User: The target is a DUF4383 domain-containing protein from Natrialbaceae: MSFTEIRLDEHQSSNRQPSKTQTIVRKFGAFMLSIGILGFVGPAVWGNDNDGFVNIEPGLFLGEFAINGRHSVLHVLVGLLGLQASRDPEAARQYMGFGTLFFGTFAAIGWREFGFERGVHMIGGFALDVWSNVAHTLLAAFSFLTAIKPDSQ

The starting minibinder is: SEEEIKAVKEKIKTLDKADKAIDKAFDKLGDILLDAYAKAKAEGDKDAAFIAKKLLEILKDALIGKDILKKLIKKAKEINKIILEELES

Predicted complex (target, then binder):
């Protein structure tokens, strides 16, 4: 029996259709969680000496973005928070406000500490590089725009 | 150039490995949680069964994110195949 076939109690406590913000936050949270999970997968993180299936060492996520175990943990936690927040329209909006500050702070620190300097930089135990700065900047902008959008639900 | 062709071919192979590895990672997590749930139910451990069930619900939701990542990997492979065709022509 696959885990998708287990009869889980998924009965919704509400008959309301989810707001557009809730739908966006659910997908965003699932995406962040999946990045965090894949960040521990050795074949997905390149440019280090790890040849095992599980990786926690600094490297390049899909060959492009700096990541390490601690960085991946944050993506897992942010992802889990997003999935939980998506259950309520007000919590979903607050989560995107949090995401603006969270990703914005990481981006600001990365740009300030190493700017466009090439390579993987270890800041506070987190592997960061120029492309992760770009990604975090874009995630902060997306979170901000989602947080301020009118919600017709 | 031959160097560029080799690099693009290797990127395509690595993206294919990542695509398969993401499925394997989710399947391993799912199997671990299913086994933990089944064991908890068999032993009458209601707290462990509840926790395993909740973790399985979370992993099910994460499948949406997995599907998004797999689509991005697929697009990256398609782009690199187009680049390879240009380099080999």
């Amino acid at each position: 029996m696959s885990f998708t076939e287990i009869r889980l109690d998924e009965h919704q406590s509400s008959n309301r259709q989810p707001s557009k913000t809730q739908t966006i936050v659910r997908k965003f949270g699932a995406f962040m969680l999946s990045i965090g999970i894949l960040g521990f997968v050795g074949p997905a993180v390149w440019g280090n000496d790890n040849d095992g299936f599980v990786n926690i060492e600094p490297g390049l996520f899909l060959g492009e973005f700096a990541i390490n175990g601690r960085h991946s943990v944050l993506h897992v936690l942010v992802g889990l928070l997003g999935l939980q927040a998506s259950r309520d329209p007000e919590a979903a909006r607050q989560y995107m406000g949090f995401g603006t500050l969270f990703f914005g702070t990481f981006a600001a620190i990365g740009w300030r500490e190493f700017g466009f300097e090439r390579g993987v930089h270890m800041i506070g135990g987190f592997a960061l590089d120029v492309w992760s700065n770009v990604a975090h900047t874009l995630l902060a902008a997306f979170s901000f725009l989602t947080a301020i959008k009118p919600d017709s639900q | 150039s031959e160097e560029e062709i080799k690099a693009v071919k290797e990127k395509i192979k690595t993206l294919d490995k990542a695509d398969k590895a993401i499925d394997k990672a989710f399947d391993k997590l799912g199997d671990i949680l299913l086994d933990a749930y089944a064991k908890a139910k068999a032993e009458g451990d209601k707290d462990a069964a509840f926790i395993a069930k909740k973790l399985l619900e979370i992993l099910k939701d994460a499948l949406i994110g997995k599907d998004i990542l797999k689509k991005l990997i697929k697009k990256a492979k398609e782009i690199n195949k187009i680049i390879l065709e240009e380099l080999e022509s």

Advisor: Nothing here has been assayed, so all structures and effects on binding are a model's predictions.

User: The first trial is Y37V, in the binder's first helix. What happens?

Advisor: The modelled interface is essentially unchanged. Neither tyrosine nor valine keeps steady contact with the target, which probably explains why the ring is dispensable. The starting sequence remains the working design.

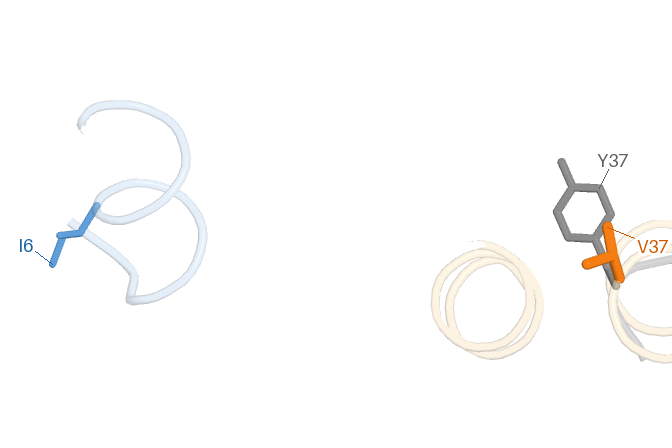
Y37V near target I6, with the old side chain gray, the new one orange and target residues blue. Here and below, any dashes link polar atoms that lie close in one sampled model; the text follows the consensus of the predictions, so the two can differ.

User: What about A62P, in the second helix?

Advisor: The variant is far less likely to bind, by the model. Binder A62 rests against target L33, and its backbone hydrogen-bonds to target S34. With proline, the binder has no reliable placement. Proline tends to disrupt helices and may distort this closely fitted stretch, so alanine stays.

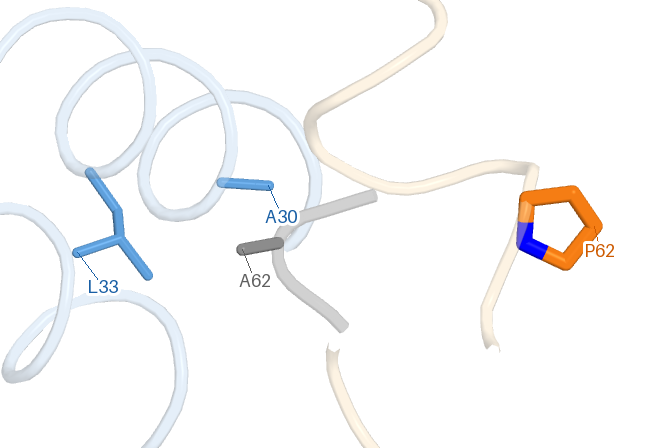
A62P beside target A30 and L33, with the variant overlaid on the earlier pose.

User: And L59Q, on the same helix?

Advisor: The modelled interface deteriorates, and the change is dropped. Binder L59 lies against target F3, whereas with glutamine the pose is uncertain. A polar amide may suit these greasy surroundings poorly, or weaken the binder's own packing.

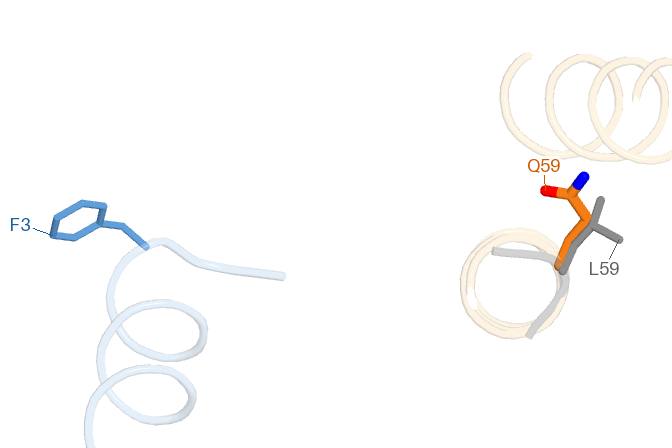
L59Q beside target F3.

User: How do K11M and A18V fare together in the first helix?

Advisor: They make binding much less likely, by the model, and neither is kept. Binder K11 forms a salt bridge with target E64, and binder A18 grazes target loop residue L62. The variant has no dependable pose. Methionine cannot form that salt bridge, and branched valine may crowd the loop, but either could be responsible.

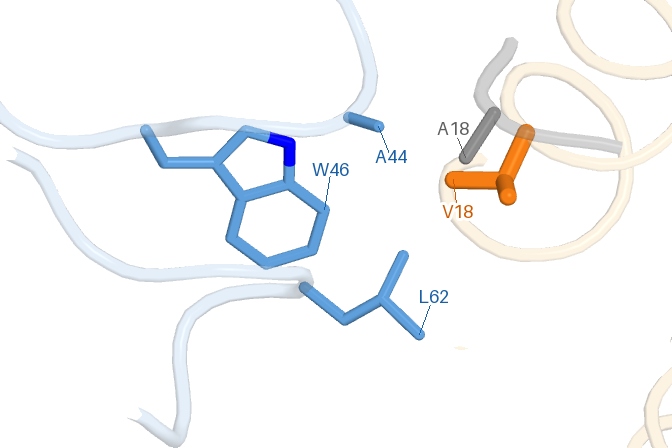
A18V among target A44, W46 and L62.

User: What does G65S do in the second helix?

Advisor: The modelled interface deteriorates sharply. Binder G65 sits just against A30, F31 and S34 on a target helix, and serine leaves the arrangement unresolved. Glycine, having no side chain, lets helices approach closely, so even serine may be too large here. Glycine stays.

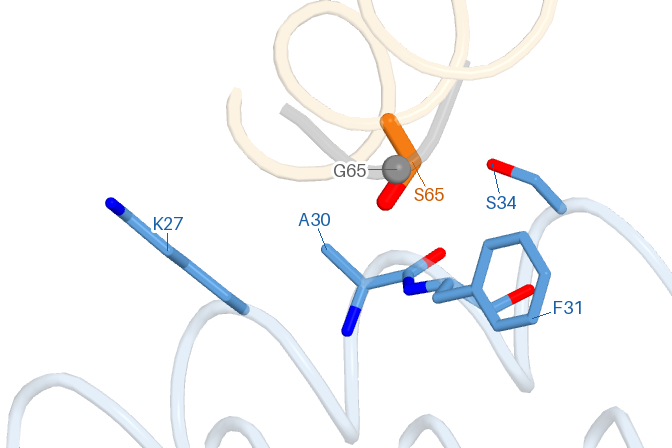
G65S facing target K27, A30, F31 and S34.

User: And G65A, combined with L34M in the first helix?

Advisor: By the model, this pair is far less likely to bind and is discarded. Binder L34 normally touches target F3 and I6, but no trustworthy pose shows what methionine or alanine does. Given the serine result, I suspect alanine's methyl crowds the target helix, although this trial does not isolate it.

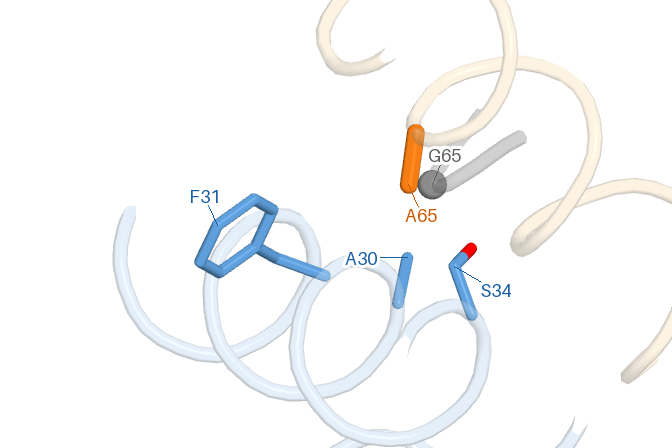
G65A facing target A30, F31 and S34.

User: Next are A25Y and G30H, both in the first helix.

Advisor: The modelled interface deteriorates greatly, so both are dropped. Binder A25 skims target V41 and F53, while binder G30 skims target F3. With rings at both positions, the binder cannot be placed with confidence. A light contact need not mean spare room, and either ring may be too bulky.

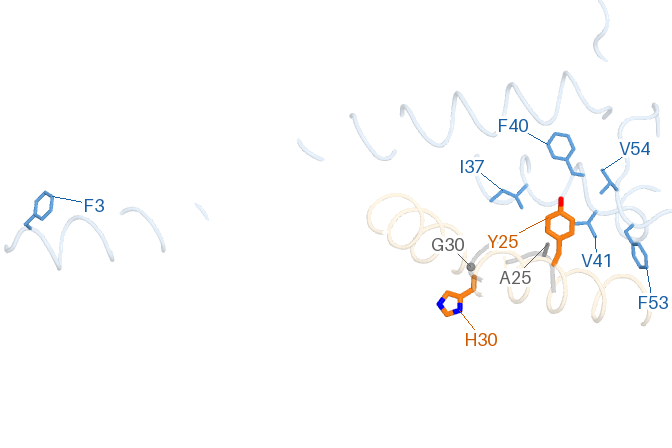
A25Y and G30H near target F3, I37, F40, V41, F53 and V54.

User: What happens with L34A alone?

Advisor: The variant is about as likely to bind, by the model, and the working design stands. Alanine gives up leucine's contacts with target F3 and I6, and binder L56 and L59 also leave F3. This suggests that the target's N-terminal segment contributes little, and that L59Q's cost involves more than losing F3.

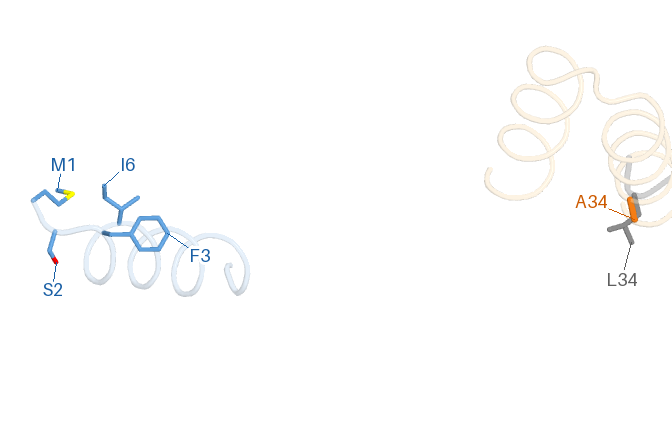
L34A near target M1, S2, F3 and I6.

User: How about A18S in the first helix with K46D in the second?

Advisor: The modelled interface improves greatly, and both changes enter the working design. Binder S18 settles against target L62, which alanine only brushed, while neither lysine nor aspartate at binder position 46 steadily touches the target.

The pose shifts: binder K17, I22 and L29 gain contacts with target W46, L62 and F53, respectively. Binder A21 leaves target P43, and binder L56 and L59 leave target F3. Small, polar serine may suit the loop's edge, but the charge reversal could act indirectly, so neither change gets sole credit.

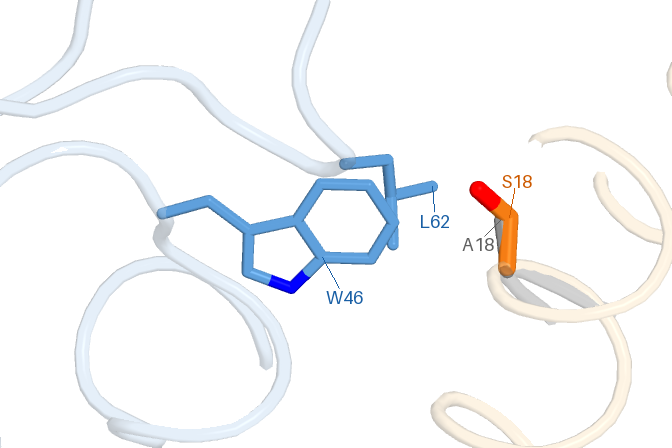
A18S near target W46 and L62, with the earlier binder overlaid on the new pose.

User: What follows from I68L, in the second helix?

Advisor: Binding becomes much less likely, by the model, so isoleucine stays. Binder I68 touches both K27 and F31 on the target helix, whereas leucine reaches only F31. The two side chains are equal in size but branch differently, which suggests that shape matters here as well as hydrophobicity.

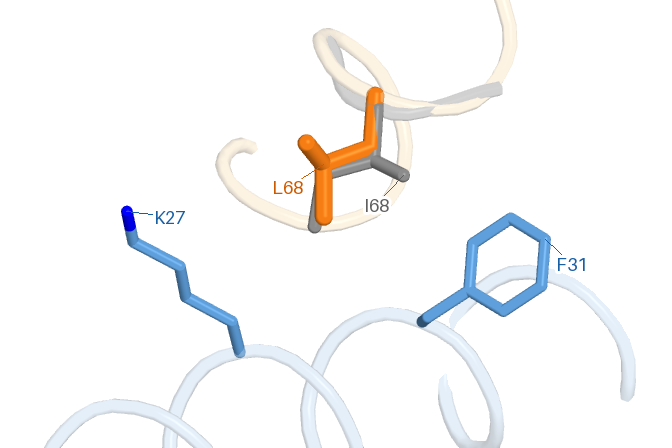
I68L beside target K27 and F31.

User: And I22V in the first helix, together with G65N?

Advisor: The modelled interface deteriorates severely, with no convincing pose, and neither change is retained. Binder I22 contacts target L38 and L62, which shorter valine may struggle to reach. Asparagine adds bulk where binder G65 approaches target A30, F31 and S34. Crowding would fit the other substitutions of this glycine, though valine may contribute.

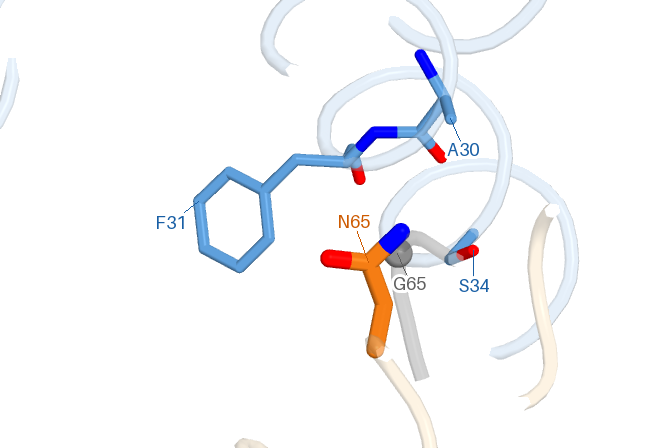
G65N facing target A30, F31 and S34.

User: What about S18Y and L29M, both on the first helix?

Advisor: This variant is far less likely to bind, by the model, and is set aside. In the working design, binder S18 meets target L62 and binder L29 meets target F53. The variant's position is too uncertain to assign new contacts. Tyrosine may overfill serine's space, but its effect cannot be separated from methionine's.

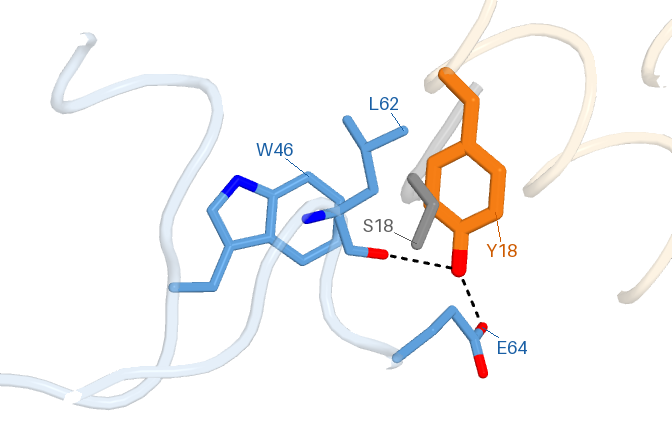
S18Y among target W46, L62 and E64.

User: How does K28L fare, in the first helix?

Advisor: The modelled interface improves, and L28 joins the working design. Lysine lies against target F53, yet leucine only grazes it, so that contact does not explain the gain. Further along the helix, binder T14 gains target L62 and G63, and binder L15 gains L62. Binder S18 and I22 release L62, and binder K17 leaves target W46. Leucine may help indirectly, by changing how the helix sits against these loops.

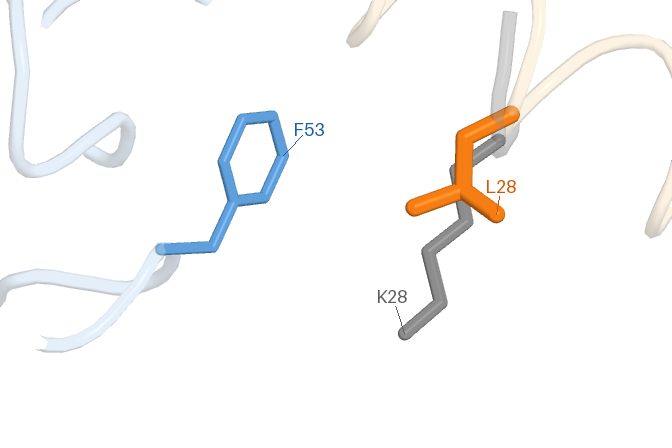
K28L beside target F53, with the earlier binder overlaid on the new pose.

User: What if K17Q, in the same helix, comes with the reversal L28K?

Advisor: Together they leave the binder much less likely to bind, by the model, and neither is adopted. Binder Q17 keeps lysine's contact with target P43 and adds a hydrogen bond to its backbone, while binder K28 returns to target F53. Undoing K28L plausibly explains part of the loss, but the contacts do not explain its size. An extra hydrogen bond does not guarantee a better prediction.

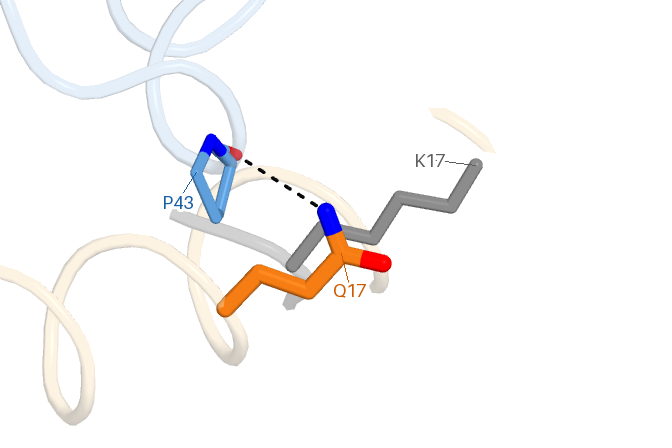
K17Q beside target P43.

User: What does L15E do in that helix?

Advisor: The modelled interface deteriorates heavily, so leucine stays. Binder L15 sits against target L62, while glutamate finds no steady partner. The pose shifts, taking binder T14 away from target L62 and G63, and new contacts such as binder I22 with L62 do not compensate. A charged carboxylate is probably a poor replacement in this leucine pairing.

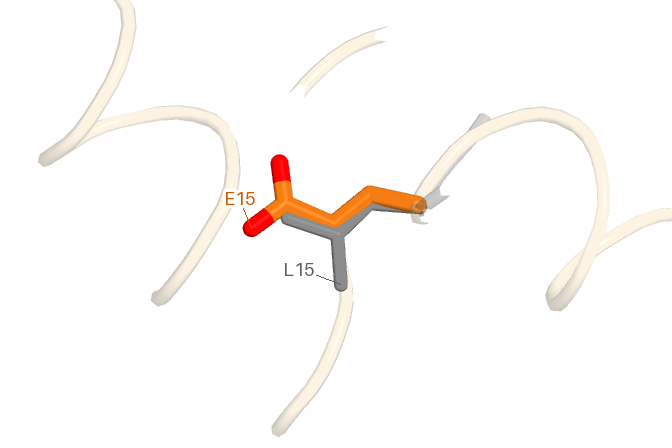
L15E, with the earlier binder overlaid on the new pose and no target residue near enough to show.

User: And L29M by itself?

Advisor: By the model, it is less likely to bind, and it is not kept. Binder L29 now rests on target I37, as does methionine. However, binder T14 and L15 lose target L62, even as binder S18 gains it and hydrogen-bonds to target W46. The longer, more flexible methionine may nudge the helix out of its favored seating.

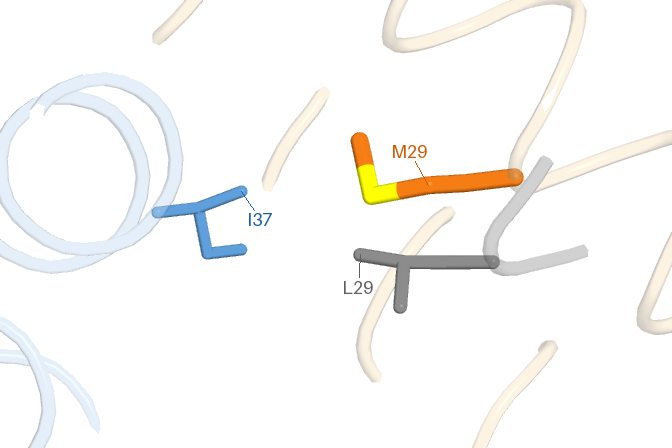
L29M beside target I37.

User: How do L15N and I68V do together?

Advisor: The modelled interface deteriorates a great deal, and both are dropped. Binder N15 loses leucine's contact with target L62, while binder V68 still touches target F31. Binder T14 also leaves target L62 and G63, and the salt bridge from binder K11 to target E64 disappears. The resemblance to L15E suggests that position 15 needs a nonpolar side chain, though valine's smaller size could also cost something.

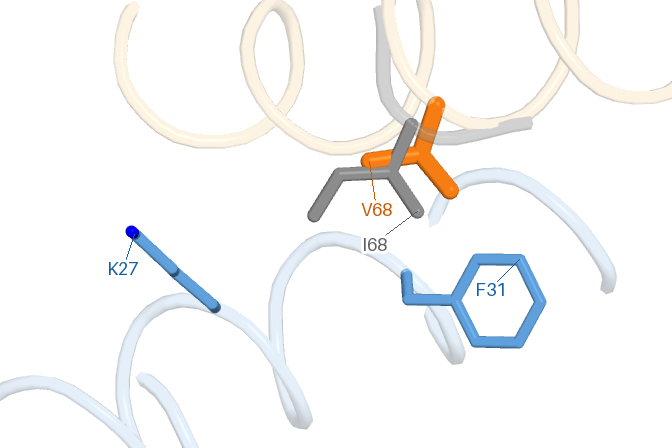
I68V beside target K27 and F31.

User: What about T14R, in the first helix?

Advisor: It makes binding less likely, by the model, so threonine stays. Binder T14 nestles among target A44, L62 and G63, whereas arginine lies against target W46. Binder L15 also trades L62 for W46, and binder L29 and L69 lose target I37 and L38, respectively. Arginine is probably too long for threonine's niche.

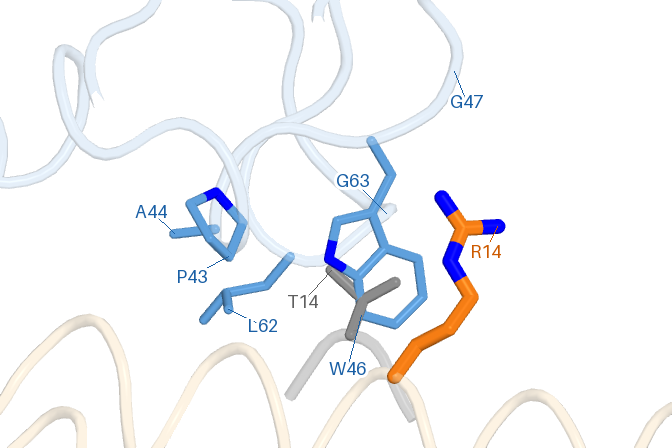
T14R among target P43, A44, W46, G47, L62 and G63.

User: Which design is best overall?

Advisor: The one carrying A18S, K28L and K46D. Its predicted interface is confident, and it is far more likely to bind than the start, by the model.

Its sequence is: SEEEIKAVKEKIKTLDKSDKAIDKAFDLLGDILLDAYAKAKAEGDDDAAFIAKKLLEILKDALIGKDILKKLIKKAKEINKIILEELES

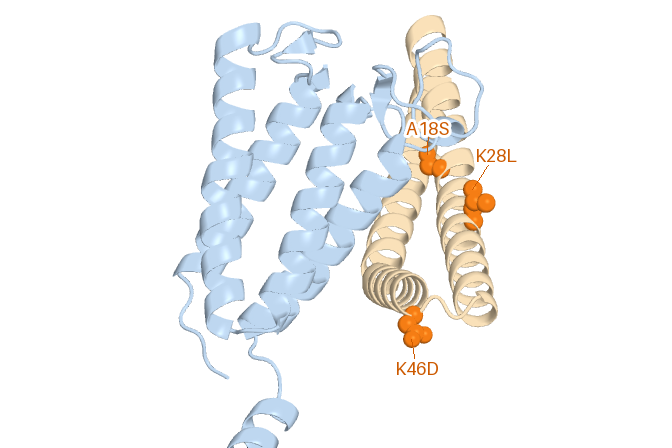
The final complex, with the target pale blue, the binder pale orange and the changed side chains as orange spheres.

User: What does this target want from a binder?

Advisor: The predictions favor a close fit in two regions. Along the target helix bearing F31 and S34, they favor glycine at binder position 65, alanine at 62 and isoleucine at 68. Binder L69 and L72 also cover target F31, and the backbones of binder A62 and K66 hydrogen-bond to target S34. Nearby, nonpolar binder I22 meets target L38, and binder F26 and L29 meet target I37, although several of these residues are not tested individually.

Around target L62 and G63, the predictions favor compact threonine at binder position 14 and hydrophobic leucine at 15, with binder K11 paired to target E64. Small S18 and the D46 that accompanies it belong in the best design too, as does L28, whose benefit appears indirect. Contact with target F3 seems optional.

The predictions argue against any added bulk at binder position 65, proline at 62, glutamine at 59, polar replacements at 15 and a long side chain at 14. Even conservative swaps such as I68L and L29M make the modelled interface deteriorate, so this target appears to need the right side-chain shape as well as the right chemistry.